Client: The target is small ribosomal subunit protein eS12: MAEEGIAAGGVMDVNTALQEVLKTALIHDGLARGIREAAKALDKRQAHLCVLASNCDEPMYVKLVEALCAEHQINLIKVDDNKKLGEWVGLCKIDREGKPRKVVGCSCVVVKDYGKESQAKDVIEEYFKCKK

The starting antibody Fv, with heavy (HC) and light (LC) chains each numbered sequentially, is: VH: EVQLQQSGPELVQPGASVKISCKTSGYTFTSYLMHWVKQSHGKSLEWIGGIRPGDGDTSYKQSFKDKATLTVDKSSSTAYMELNSLTSEDSAVYYCATALFAYWGQGTLVTVSA VL: DILLTQSPAILSVSPGERVSFSCRASQSVLFLLHWFQQRINGSPRLLIEYTDDLESGIPSRFSGSGSGTDFTLTINSVESEDIADYYCQQSFQLPRTFGSGTKLEIK

Predicted complex (target, then binder):
């Protein structure tokens, strides 16, 4: 599902907000990265947000994640590239210029703790309110 | 300490209904799904269904959809399972379980005698 | 429904022996396979979740392994308190299903 920004003030689109939310959560050790850790966090109701890569070639992972999110009423956003998701959540090497390399794909990430309040978090929360 | 206290044993006639209670304490009732499990004659365990206490949403194994009804009372932190149209095949111990099956009630024996 | 087949139905061993319990699923359950112990007249007790995550308070002699369709529960050195029935359970999809069970007996 391609996500476009829905903003009361039009300041930040949803895809940009998602990247910032994931970055902030990563810094605060608030992510569960990968299908196993994500599924456990979803089952234990530790999750505030679930991010699933739509180019996942394992339909069983998609089926599992969708079912867990529905069962526990967890907000789910799909992104179109597991390599980009891996980059956003730090599954890569960072060179001396601050550029990512050796990116490992990540099919699923769960936010357990947003870390700090931010405009990006507010955009994500407003997005789900509008879809509800 | 988490506790799930189930109602006592039931001896009933065929065709009757029974309602089993599962009173919880020691955790936030709405934080986890409540599951119900049947065990006949010390045999294997059979999942009946589950209920989300916050909004009452239920799921059932297909074979129990017309047999069991799951409900909750949030004000008393109590879950209920009603079994209708009882037959001898319904004689079993019934458990409630929560927190991903980490906590179980003591079981309620239901005996259906002809 | 996903069928879980446990083998053997009965394990009979001496104290101190290593034992393994097998659980085979009729289709992949990924890693969402859990193990329970049930002593006589007792309620089921969660031992291991998600294939190999040992539940808090469970002795370290218990361990789990496997993936997909083939899973194993192992007791490294059996003690008399381990006399019980053992069940596997999958949470990959609804309905949740339990295995047929393996009874552990101590000689």
């Amino acid at each position: 599902m391609a996500e476009e920004g829905i903003a009361a003030g039009g300041v930040m689109d949803v895809n940009t907000a998602l990247q910032e939310v994931l970055k902030t959560a990563l810094i605060h050790d608030g992510l569960a990265r990968g299908i196993r850790e994500a599924a456990k966090a979803l089952d234990k109701r530790q999750a505030h947000l679930c991010v699933l890569a739509s180019n996942c070639d394992e339909p069983m992972y998609v089926k599992l994640v969708e079912a867990l999110c529905a069962e526990h009423q967890i907000n789910l956003i799909k992104v179109d590239d597991n390599k980009k998701l891996g980059e956003w959540v730090g599954l890569c090497k960072i060179d001396r210029e601050g550029k990512p390399r050796k990116v490992v794909g990540c099919s699923c990430v769960v936010v357990k703790d947003y870390g700090k309040e931010s405009q990006a978090k507010d955009v994500i929360e407003e997005y789900f309110k509008c879809k509800k | 300490e988490v506790q799930l206290q189930q109602s006592g044993p039931e001896l009933v006639q065929p065709g009757a209904s029974v309602k089993i209670s599962c009173k919880t304490s020691g955790y936030t009732f709405t934080s986890y799904l409540m599951h119900w499990v049947k065990q006949s004659h010390g045999k294997s365990l059979e999942w009946i269904g589950g209920i989300r206490p916050g909004d009452g949403d239920t799921s059932y194994k297909q074979s129990f959809k017309d047999k069991a009804t799951l409900t909750v009372d949030k004000s008393s932190s109590t879950a209920y399972m009603e079994l209708n149209s009882l037959t001898s095949e319904d004689s079993a111990v019934y458990y409630c379980a929560t927190a991903l099956f980490a906590y179980w009630g003591q079981g309620t024996l239901v005996t259906v005698s002809a | 429904d996903i069928l879980l087949t446990q083998s053997p139905a009965i394990l009979s061993v001496s104290p101190g022996e290593r034992v393994s319990f097998s659980c085979r699923a009729s289709q992949s359950v990924l890693f969402l396979l859990h193990w329970f112990q049930q002593r006589i007249n007792g309620s089921p007790r969660l031992l291991i979740e998600y294939t190999d995550d040992l539940e808090s308070g469970i002795p370290s002699r218990f361990s789990g392994s496997g993936s997909g369709t083939d899973f194993t529960l192992t007791i490294n050195s059996v003690e008399s308190e381990d006399i019980a029935d053992y069940y596997c359970q999958q949470s990959f999809q609804l309905p949740r299903t339990f295995g047929s069970g393996t009874k552990l007996e101590i000689k």

Consultant: All structures here are computed models of the complex, and all outcomes are predictions drawn from them rather than measurements.

Client: LC Phe31 rests against the target's Arg36 and Ala39. Real talk, is LC Phe31Leu bad news for binding?

Consultant: Yes, predicted binding suffers badly, and the antibody can no longer be placed reliably. Leucine may be too small to replace the aromatic ring against this helix.

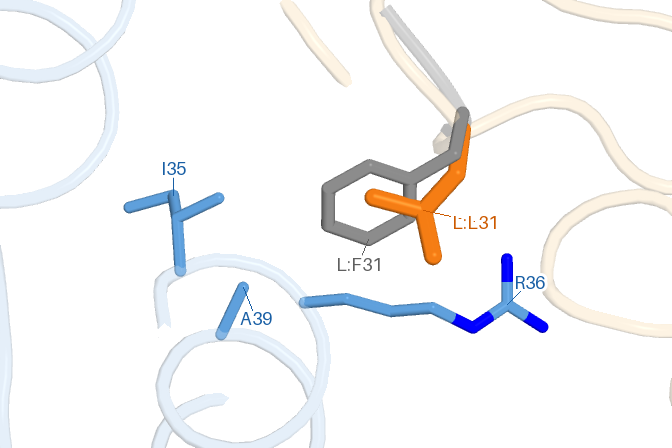
LC Phe31Leu is overlaid on the earlier pose, with the old side chain gray, the new one orange, and target Ile35, Arg36 and Ala39 blue. Each close-up shows one of several predicted models, with close polar atoms joined by dashes; the text goes by what most predictions agree on, which may be fewer bonds.

Client: Next door in CDR-L1, LC Leu32 touches target Leu64. Is binding lower or higher after LC Leu32Asn?

Consultant: Lower, by prediction. Asparagine still reaches Leu64, and HC Tyr32 gains contact with target Lys44, but a polar amide probably makes a poor partner for a hydrophobic leucine.

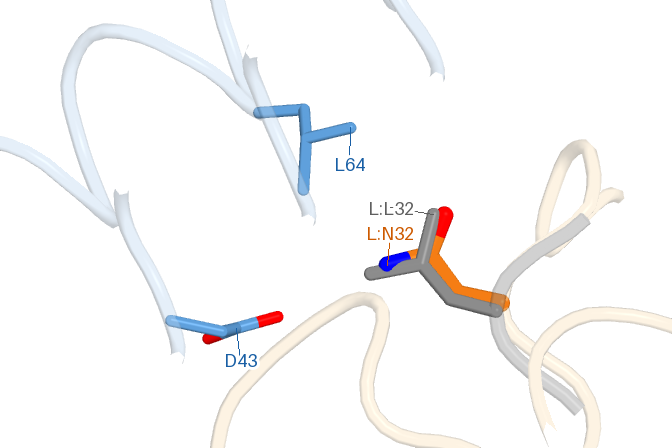
LC Leu32Asn is shown with target Asp43 and Leu64.

Client: LC Gln93, in CDR-L3, hydrogen-bonds to target Lys63. I only have budget for designs that improve binding. Does LC Gln93Lys qualify?

Consultant: It doesn't; predicted binding falls sharply, and no dependable pose emerges. Replacing a hydrogen-bond acceptor with a positive charge likely repels Lys63.

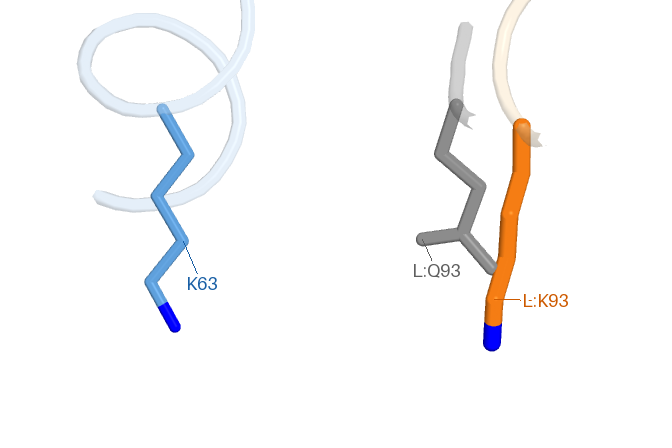
LC Gln93Lys is shown with target Lys63.

Client: LC Leu30 sits against target Met60 and Tyr61. Is LC Leu30Asn bad news?

Consultant: Yes, binding is expected to suffer greatly. The pose is too uncertain to read new contacts, but I suspect this hydrophobic patch needs a nonpolar side chain covering it.

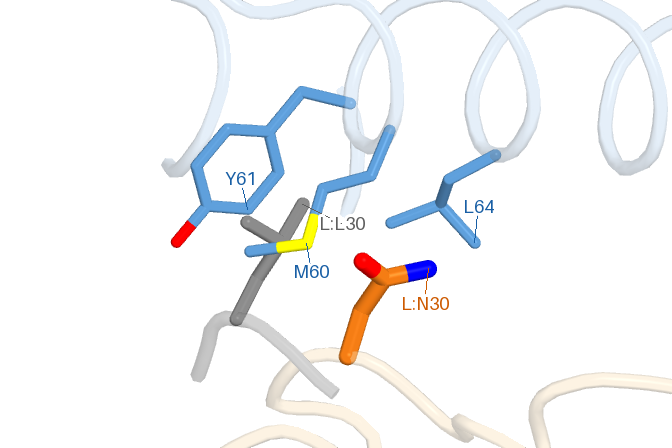
LC Leu30Asn is shown with target Met60, Tyr61 and Leu64.

Client: HC Leu100, in CDR-H3, lies against target Asp43 and Lys44. Is binding lower or higher after HC Leu100Asn?

Consultant: Higher, in the prediction, so this becomes the running best. Asparagine stays against Asp43 and hydrogen-bonds to its backbone, while the backbone of HC Thr30 gains a hydrogen bond to target Arg45. An amide seems to suit this charged surface better than leucine, whose side chain cannot hydrogen-bond.

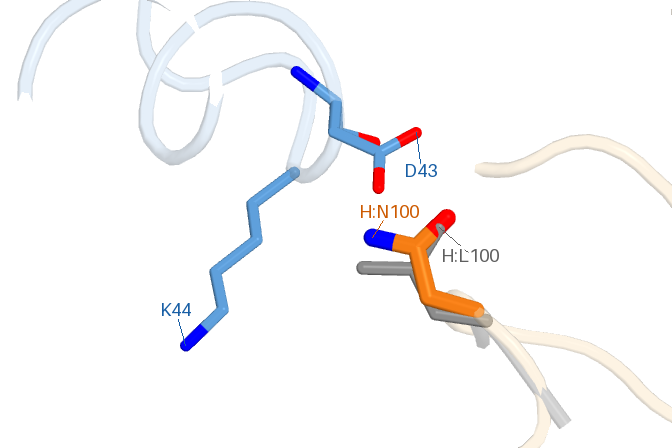
HC Leu100Asn is shown with target Asp43 and Lys44.

Client: In that design, HC Leu33 contacts target Glu71 and His72, and LC Phe92 contacts target Met60 and Leu64. Does HC Leu33Ala/LC Phe92Tyr qualify for my budget?

Consultant: It doesn't; computed binding goes down. Tyrosine keeps the ring's contacts, but alanine loses both partners and only grazes target Arg45. HC Thr30 loses its hydrogen bond, HC Arg52 stops resting on target Gln73, and LC Arg96 loses its salt bridge to Glu71. Shrinking HC Leu33 may loosen this region, though the two mutations' effects can't be separated.

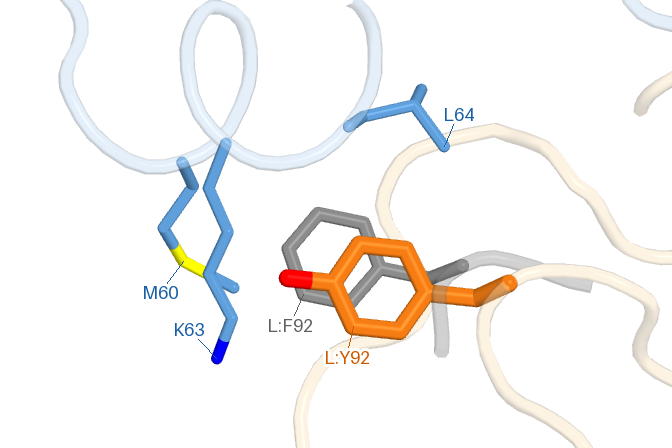
LC Phe92Tyr is shown with target Met60, Lys63 and Leu64.

Client: Take that same CDR-H1 leucine, against target Glu71 and His72. Is HC Leu33Phe alone bad news?

Consultant: Yes, predicted binding suffers. Phenylalanine touches Glu71 but loses His72, and the HC Thr30 hydrogen bond disappears. Together with the alanine design, this suggests leucine is about the size that fits.

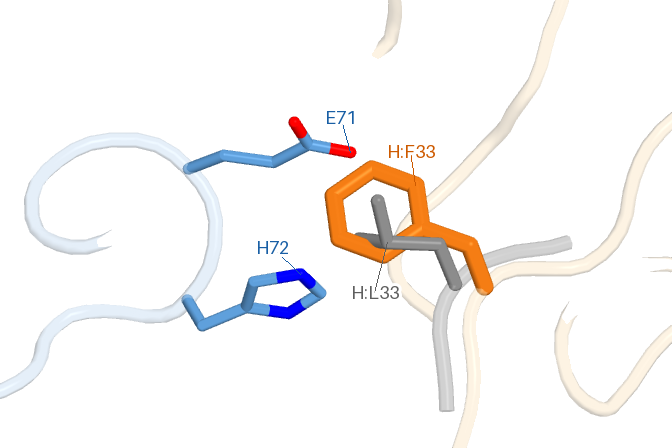
HC Leu33Phe is shown with target Glu71 and His72.

Client: LC Arg96 forms a salt bridge with target Glu71. Is binding lower or higher after LC Arg96Glu?

Consultant: Much lower, as modelled. Glutamate finds no lasting partner, and HC Leu33 and HC Thr30 lose their contacts. LC Phe31 and LC Tyr50 gain some without compensating. Repulsion between the two glutamates is the likely cause.

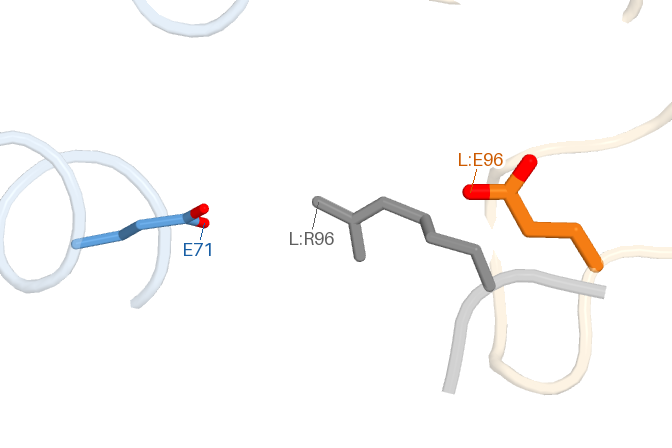
LC Arg96Glu is shown with target Glu71.

Client: HC Tyr32 only brushes target Lys44 and Arg45, and LC Leu94 has no consistent target contact. Does HC Tyr32His/LC Leu94Lys earn a place in the budget?

Consultant: It does; predicted binding goes up, and both mutations join the running best. Histidine brushes the same residues, while lysine forms a salt bridge with target Glu71, and HC Arg52 gains a hydrogen bond to target Gln73. The new charge pair is a plausible explanation, but neither mutation appears alone, so neither can take the credit.

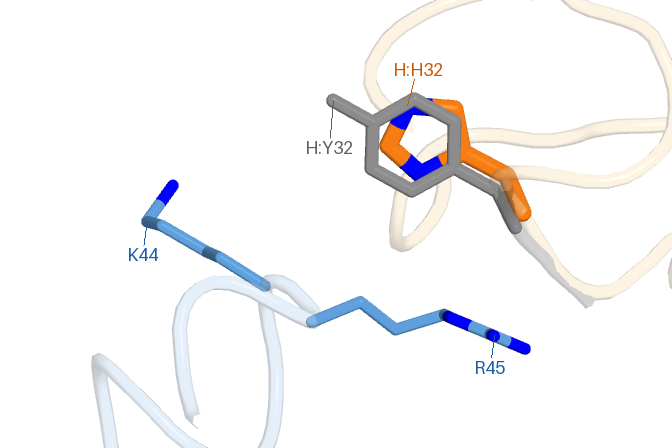
HC Tyr32His is shown with target Lys44 and Arg45.

Client: LC Tyr50, in CDR-L2, lies against target Lys40 and Asp43. Its side chain hydrogen-bonds to Asp43, and its backbone to target Arg36. Frankly, is LC Tyr50Phe bad news?

Consultant: Yes, modelled binding weakens. The ring contacts and backbone bond survive, but the hydroxyl's bond is gone, and HC Asn100 loses its bond to the Asp43 backbone. That hydroxyl appears to steady a small polar network.

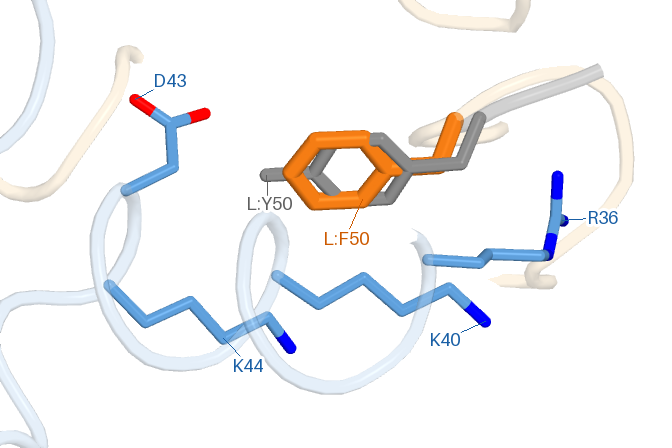
LC Tyr50Phe is shown with target Arg36, Lys40, Asp43 and Lys44.

Client: In the running best, HC Asn100 hydrogen-bonds to both the backbone and side chain of target Asp43. Is binding lower or higher after HC Asn100Asp?

Consultant: Far lower, by prediction. Aspartate holds no stable contact. HC Leu33 also leaves target His72, and the hydrogen bonds from HC Arg52 to target Gln73 and LC Gln93 to target Lys63 vanish. Aspartate resembles asparagine in shape, but it lacks the hydrogen-bond donor and probably repels Asp43.

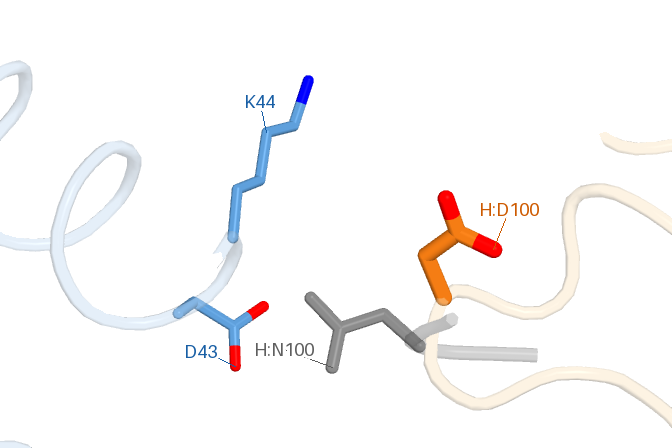
HC Asn100Asp is shown with target Asp43 and Lys44.

Client: LC Phe31 meets target Arg36 and Ala39, and LC Phe92 meets target Met60 and Leu64. Does LC Phe31Glu/Phe92Tyr qualify as an improvement?

Consultant: It doesn't; predicted binding drops steeply, leaving no trustworthy pose. Losing the LC Phe31 ring could explain that, as with leucine earlier, but the tyrosine may contribute too.

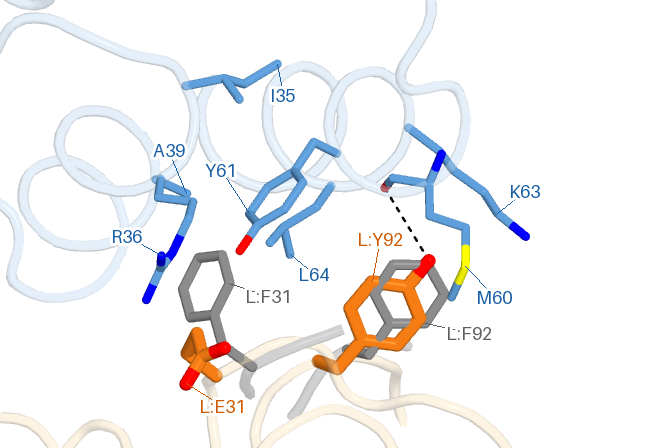
LC Phe31Glu/Phe92Tyr is shown with target Ile35, Arg36, Ala39, Met60, Tyr61, Lys63 and Leu64.

Client: Back to LC Leu32, against target Leu64. Is LC Leu32Met bad news?

Consultant: No, good news: predicted binding rises, making this the running best. Methionine keeps the Leu64 contact, and LC Phe92 now also reaches target Lys63. Unlike asparagine, methionine preserves the hydrophobic character, and its flexibility may let its neighbours settle closer.

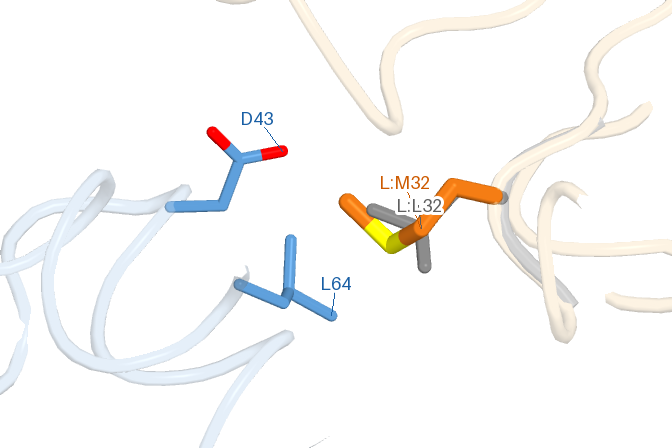
LC Leu32Met is shown with target Asp43 and Leu64.

Client: HC Ser31 just grazes target Arg45. Is binding lower or higher after HC Ser31Tyr?

Consultant: Neither; predicted binding is essentially the same, so the running best keeps serine. Tyrosine also makes only glancing contact with Arg45, suggesting that extra bulk finds little to hold here.

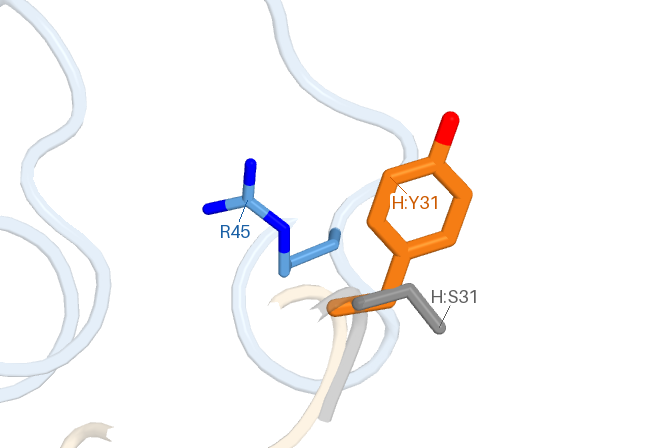
HC Ser31Tyr is shown with target Arg45.

Client: Which design is best overall?

Consultant: The one carrying HC Tyr32His/Leu100Asn and LC Leu32Met/Leu94Lys. It is predicted to bind far better than the start, with a confidently modelled interface. Its sequence is: VH: EVQLQQSGPELVQPGASVKISCKTSGYTFTSHLMHWVKQSHGKSLEWIGGIRPGDGDTSYKQSFKDKATLTVDKSSSTAYMELNSLTSEDSAVYYCATANFAYWGQGTLVTVSA VL: DILLTQSPAILSVSPGERVSFSCRASQSVLFMLHWFQQRINGSPRLLIEYTDDLESGIPSRFSGSGSGTDFTLTINSVESEDIADYYCQQSFQKPRTFGSGTKLEIK

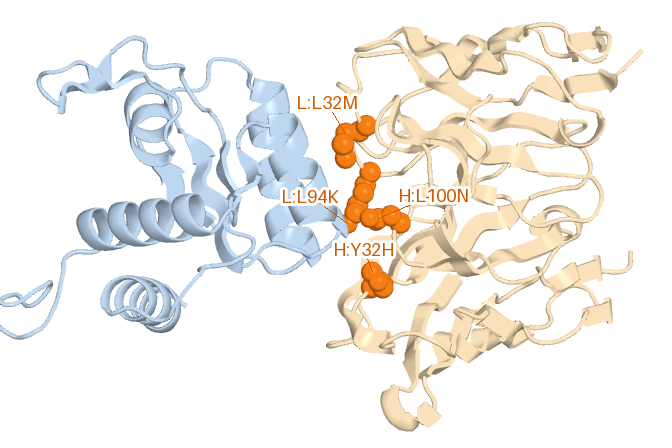
The whole final complex shows the target in pale blue, the binder in pale orange, and side chains that differ from the start as orange spheres.

Client: So what does this target want from a binder?

Consultant: The predictions favor hydrophobic cover on its helices. LC Leu30, LC Met32 and LC Phe92 cover the target's Met60, Tyr61 and Leu64 patch, while the aromatic LC Phe31 lies against target Ile35, Arg36 and Ala39.

They also favor neutral hydrogen-bonding groups: LC Tyr50 and HC Asn100 for target Asp43, and LC Gln93 for target Lys63. Near target Glu71, they prefer a medium-sized hydrophobe, HC Leu33, and positive charge. LC Arg96 supplies the salt bridge at the start, and LC Lys94 does in the final design.

LC Glu49, LC Asp52 and LC Asp53 pair with the target's basic Arg36, Lys40 and Lys44 stretch, and HC Arg52 and HC Asp55 hydrogen-bond to target Gln73, though no mutation tests these positions.

The predictions argue against like charges facing target Asp43, Lys63 or Glu71, and against polar replacements on the hydrophobic patch. They also disfavor resizing HC Leu33 or giving up the LC Phe31 ring or the LC Tyr50 hydroxyl.